Researcher: This site on a Chloroflexota carbon monoxide dehydrogenase mixes hydrophobic side chains with glycine-rich loops and positive charges. How can a minibinder cover the greasy surface while satisfying the polar groups?

Target: MKLSGTHKFKATSAQVFTAILTPAVLQAASGANGVEFVNPNTLRVEITTPLPGLKGPYELFLNIVNRQDPSYLELQLTRQGRGGSINALAKISLADEVGGSLLTYDANADLEGTVAIANNPLGQGLVKNSLNGFFKNLEKEIEKAYV

Starting binder: DYDYDDDPEFLSDDSLLIIKINYNDDGDFRIDFEYFENYDDDDYTYESETIYISDDDDDDGNGFFILLGILLLLLDSDPDDEDSRLYIYFYDDD

Modelled complex:
Amino acid sequence: MKLSGTHKFKATSAQVFTAILTPAVLQAASGANGVEFVNPNTLRVEITTPLPGLKGPYELFLNIVNRQDPSYLELQLTRQGRGGSINALAKISLADEVGGSLLTYDANADLEGTVAIANNPLGQGLVKNSLNGFFKNLEKEIEKAYV
Amino acid sequence: DYDYDDDPEFLSDDSLLIIKINYNDDGDFRIDFEYFENYDDDDYTYESETIYISDDDDDDGNGFFILLGILLLLLDSDPDDEDSRLYIYFYDDD
């Protein structure tokens, strides 16, 4: 699965970059049950939902595999399960512009086994829509911190 | 203290989760969750819920992490376990 897109922020690129790497901001923007660094380059994310059959908790790890403050970040998600595997890398670029900043992302996810069912145009569109919602919430949380 | 109900990463025995993902022409996704527990028993339980993930201003920033939860549940599904079932269906423009 390959995904790319952009999101315009009113915040500066430095503010957005810091927010993406701030556990409390990520937790508030995502609704995650917990976000914490377990070492300087790895975020642990705990997910719970009110949804039937999907209440969790579920655990995942985001690895910072490259960064150039405040303009570039690479995040990796690797998970092996009983039925398959996920190997994803997101490349995130930030640039200041008139009135704020522009986030550009380019992500590739290798989905094998049970999760390969998501590797289709509807799955791609679904993830893209959900990322737009996340970025909107991220901007709301940044505004709370800098107002 | 190893009750299946206390282990959050597993579906309980004799459970069925059906996830229906419907895309419409407006760019919105509707996701229906239908969960049955003790499915082969006259005491079965049923719960359902619906969420929307749209390409425009929506008030729920949880969508992406919900999708990650679905993927993690599906990833940890045991294809040899006949007592717990997870079905995911994609529908386009119907």

Modeller: Every structure, gain, loss and neutral effect here is a computational estimate, not a measurement. The binder presents a sheet and a helix, and each round is compared with the incumbent, the best design so far.

Researcher: What does E49K+L75A do, in strand three and the helix?

Modeller: It is predicted to be advantageous and becomes the incumbent. Lys49 retains glutamate's packing against target Leu51 and Pro52. Ala75 gives up leucine's broad packing, but its backbone bonds to target Gly84 as well as Arg82 and Gly83. A smaller side chain may let that loop approach.

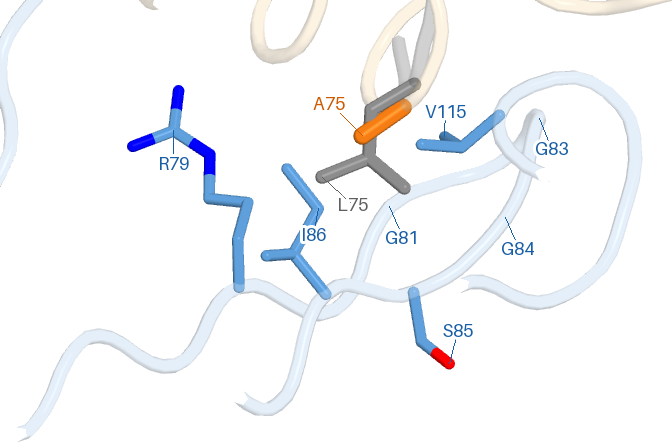
L75A beside target Arg79, Gly84 and Ile86, with the old side chain gray, the new orange and the target blue. Each close-up shows one of several predicted models, with close polar atoms joined by dashes; the text goes by what most predictions agree on, which may be fewer bonds.

Researcher: And F29Y+F33S, both in strand two?

Modeller: Predicted affinity is far lower. Tyr29 hydrogen-bonds to the target backbone but stops packing against Leu122 and Asn129. Ser33 bonds to target Pro52 but loses Leu54. The new bonds apparently cannot repay the lost packing.

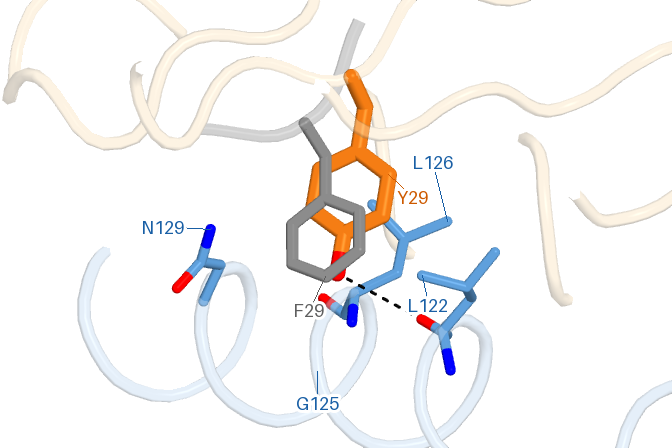
F29Y with target Leu122, Gly125, Leu126 and Asn129.

Researcher: What about D57G+G61Y in the loop before the helix, with L74I on it?

Modeller: The set is predicted to be damaging. Gly57 stays peripheral, Tyr61 reaches target Pro50, and Ile74 adds target Thr114 to leucine's Val115 contact. Binder Phe65 loses target Phe134, but no culprit is clear.

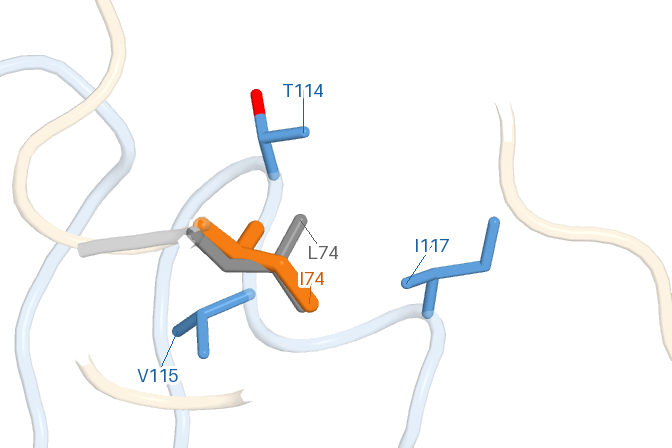
L74I with target Thr114, Val115 and Ile117.

Researcher: Y23W in strand one, with L72E+D76R on the helix?

Modeller: Predicted affinity falls sharply. Trp23 still meets target Leu122. Glu72 forms a salt bridge with target Arg79 but abandons Leu60, while Arg76 turns aspartate's bridge with Arg79 into likely repulsion.

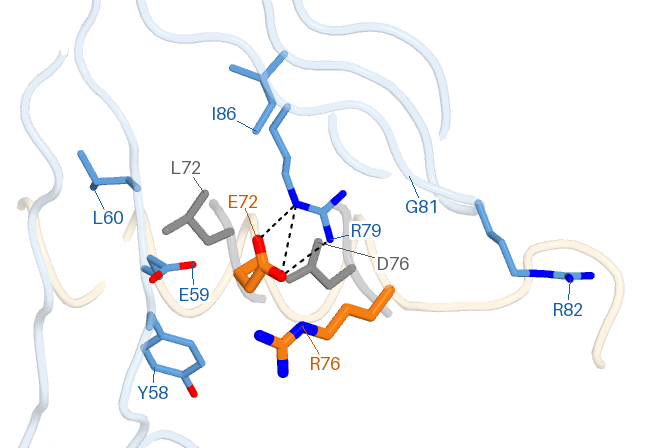
L72E+D76R with target Tyr58, Leu60 and Arg79.

Researcher: How does E47V+D55V+L72W fare, across sheet, loop and helix?

Modeller: It is predicted to be severely damaging. Val47 keeps target Pro52, Val55 settles against Asn129, and Trp72 extends leucine's reach to target Leu77, Ile86 and the Glu59 backbone. Other binder residues lose target Tyr58, Ser130 and Phe134, so the bulk may displace them.

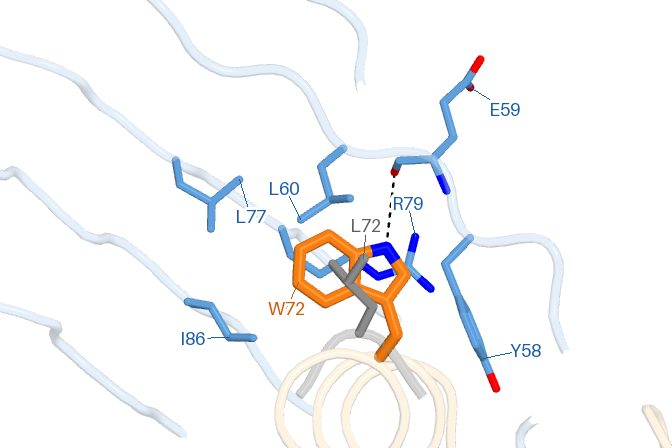
L72W with target Tyr58, Leu60, Leu77 and Ile86.

Researcher: D55A in the loop, with F65V+G69A on the helix?

Modeller: Predicted affinity is higher, giving a new incumbent. Ala55 remains marginal. Val65 keeps target Ser30 and Ile47, exchanging Val45 and Phe134 for Ala32. Ala69 rests against target Leu54 and Tyr58, which glycine only grazed. Alanine also favors helices, though credit cannot be separated.

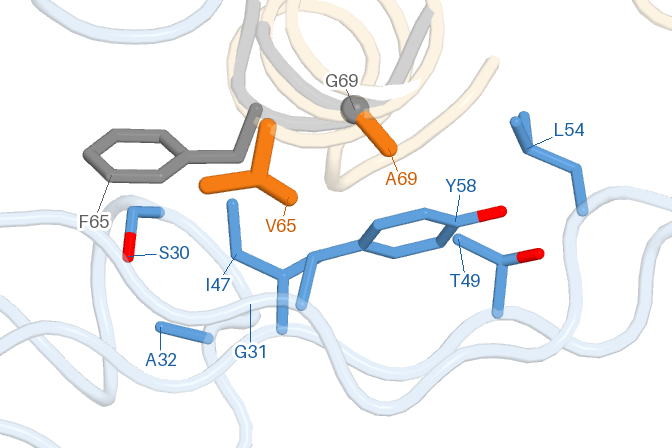
F65V+G69A with target Ser30, Ile47, Leu54 and Tyr58.

Researcher: What of S15T+Y23E+Y35L in the sheet?

Modeller: These are predicted to be tolerated, with no real change, so the incumbent stays. Position 15 has no lasting contact either way. Glu23 keeps target Leu122, and Leu35 keeps Pro52 and Gly53, suggesting neither position needs a ring.

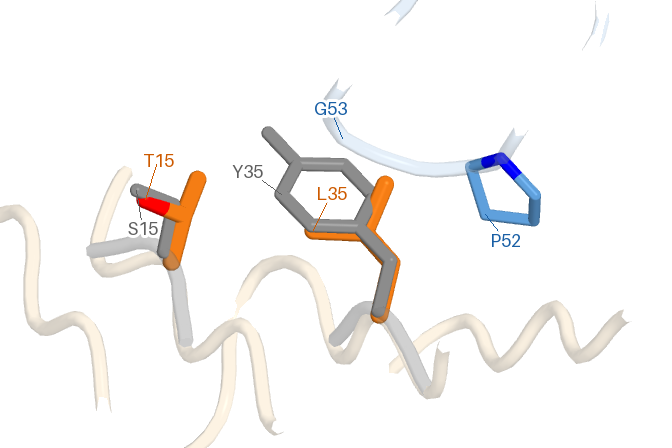
Y35L+S15T with target Pro52 and Gly53.

Researcher: I53L in strand three, with L67A+A69I on the helix?

Modeller: Much lower affinity is predicted. Leu53 loses isoleucine's packing on target Leu126, Asn129 and Ser130, and its backbone bond to Asn129. Ala67 withdraws from that same target helix, while Ile69 adds target Ile47 and Thr49. Isoleucine's branching may suit the strand better than leucine's.

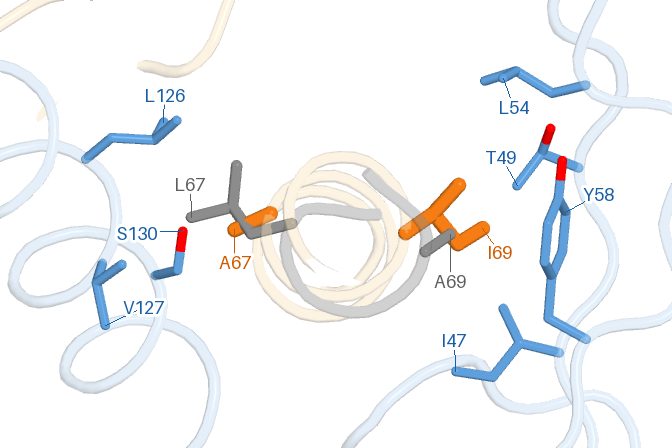
A69I+L67A with target Ile47, Tyr58, Leu126 and Ser130.

Researcher: And F33Y, with L68M+L73V on the helix?

Modeller: They are predicted to be very damaging. Tyr33, like serine earlier, bonds to the backbone of target Pro52 and loses Leu54, so a hydroxyl may suit this hydrophobic patch poorly. Met68 keeps target Ile47 but loses Leu60. Val73 retains leucine's partners.

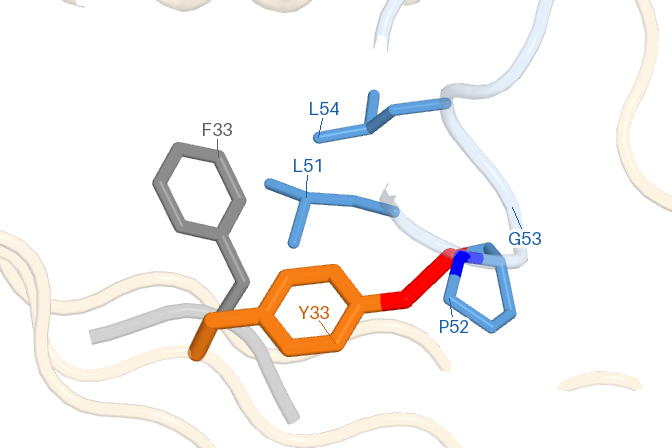
F33Y with target Leu51, Pro52 and Leu54.

Researcher: Y23F+D58F+A75G, in sheet, loop and helix?

Modeller: Predicted affinity drops. Phe23 keeps target Leu122, and Phe58 reaches Gly133, where aspartate was peripheral. Gly75 preserves alanine's backbone bonds but may loosen the helix. Binder Ile53 also loses its bond to target Asn129.

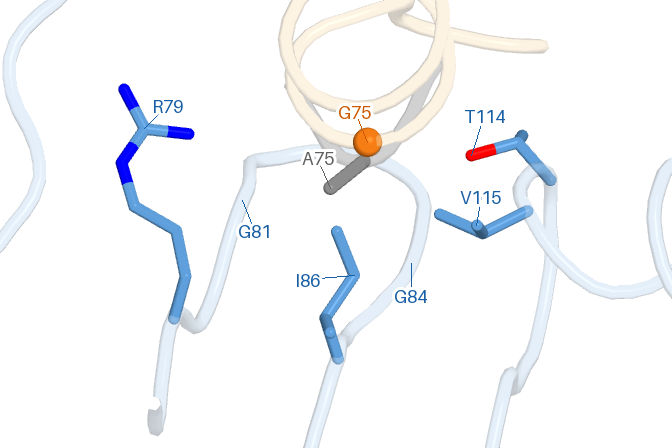
A75G with target Arg79, Gly81 and Gly84.

Researcher: What happens with F29W+A55G, plus I70E on the helix?

Modeller: The combination is predicted to be damaging. Trp29 loses target Leu122. Gly55 gains a backbone bond to target Asn129, but binder Gly27 and Ile53 lose theirs. Glu70 puts a charge where isoleucine met target Leu54, probably a poor match.

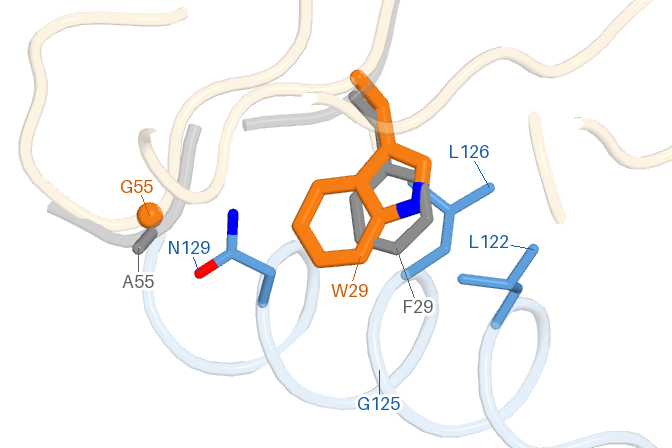
F29W+A55G with target Leu122, Leu126 and Asn129.

Researcher: Y35W+E47K+Y91N, all in the sheet?

Modeller: Affinity is predicted to be lower. Trp35 keeps tyrosine's partners, and position 91 remains marginal. Lys47 still touches target Pro52 but brings positive charge near target Lys55, a plausible penalty.

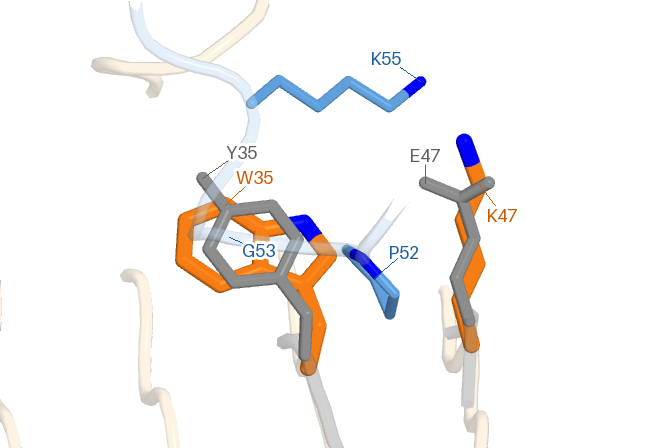
Y35W+E47K with target Pro52, Gly53 and Lys55.

Researcher: D58I in the loop and F64I on the helix?

Modeller: The pair is predicted to be tolerated, with affinity about level, and is not kept. Ile58 loses even aspartate's fleeting contacts. Ile64 holds target Ser130 and trades Leu131 for Ser30 and Phe134, so another hydrophobic shape seems workable.

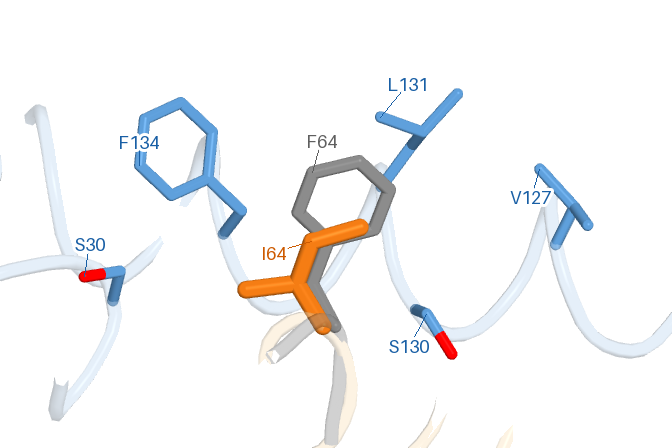
F64I with target Ser30, Ser130, Leu131 and Phe134.

Researcher: F33V, with D92A in strand four?

Modeller: Lower affinity is predicted. Ala92 meets target Leu122 more fully, but Val33 falls short of Leu54, and binder Ile31 loses target Leu126. Serine and tyrosine at 33 came with both losses too, suggesting phenylalanine helps seat the sheet.

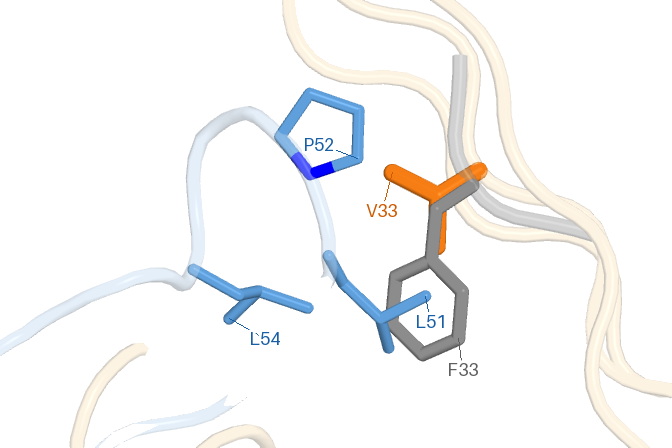
F33V with target Leu51, Pro52 and Leu54.

Researcher: I21F in strand one, with A55Q+D78Y in loops?

Modeller: This is predicted to be heavily damaging. Phe21 keeps target Leu126, Gln55 gains a backbone bond to Lys136, and Tyr78 newly covers Arg82 and Gly83. However, binder Phe29, Ile31 and Ile53 lose contacts with the target helix, perhaps because the added ring at 21 crowds the sheet.

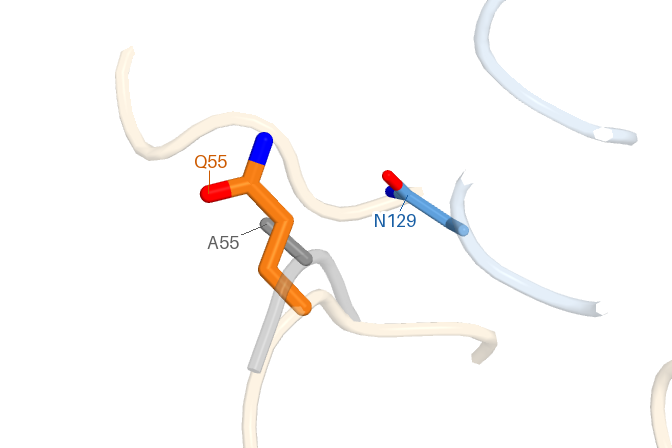
A55Q with target Asn129.

Researcher: And D57G+L67A+L73A, in the loop and helix?

Modeller: It is predicted to be advantageous and replaces the incumbent. Ala67 relinquishes target Leu126 and Val127, while Ala73 keeps Tyr58 but loses Leu54. Gly57 stays peripheral, yet neighboring Ala55 gains a backbone bond to target Asn132, and binder Asp58 pairs with target Lys136. Trimming may let the binder settle differently. D57G and L67A also appeared in losing sets, so context evidently matters.

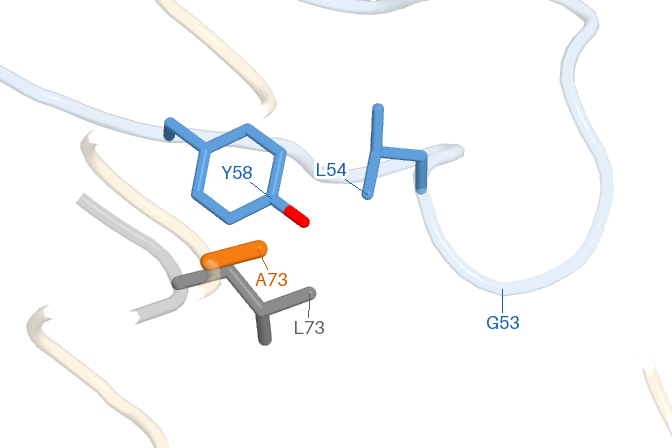
L73A with target Gly53, Leu54 and Tyr58.

Researcher: Which design is best overall?

Modeller: This one, carrying E49K+D55A+D57G+F65V+L67A+G69A+L73A+L75A. Its predicted affinity is far higher than the start's, and its modelled interface is confident.

Final binder: DYDYDDDPEFLSDDSLLIIKINYNDDGDFRIDFEYFENYDDDDYTYESKTIYISADGDDDGNGFVIALAILLALADSDPDDEDSRLYIYFYDDD

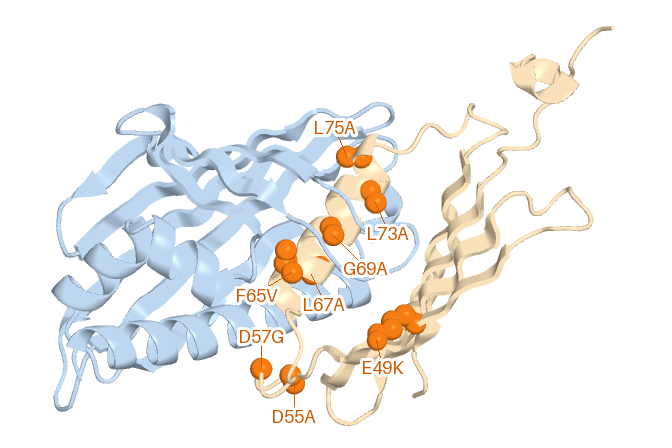
The final complex, target pale blue and binder pale orange, with changed side chains as orange spheres.

Researcher: What does this target want from a binder?

Modeller: Replacements always came in groups, so individual preferences are inferences. The predictions favor a hydrophobic sheet face: binder Phe29, Ile21, Ile31 and Ile53 around target Leu126, and binder Phe33 against target Leu51, Pro52 and Leu54. Binder positions 23, 35 and 64 appear more permissive.

On the binder helix they favor compact side chains, valine at 65 and alanine at 67, 69, 73 and 75, with Leu72 retained against target Tyr58. Backbone bonds to target Asn129 and the Arg82 to Gly84 loop complement that packing, while binder Asp58, Asp76 and Asp78 pair with target Lys136, Arg79 and Arg82, respectively.

They disfavor replacing binder Phe29 or Phe33, adding bulk at 21 or 72, putting charge at 70 or 72, and placing positive groups beside target Lys55 or Arg79. Extra local contacts often accompany lower predicted affinity when established ones are lost elsewhere.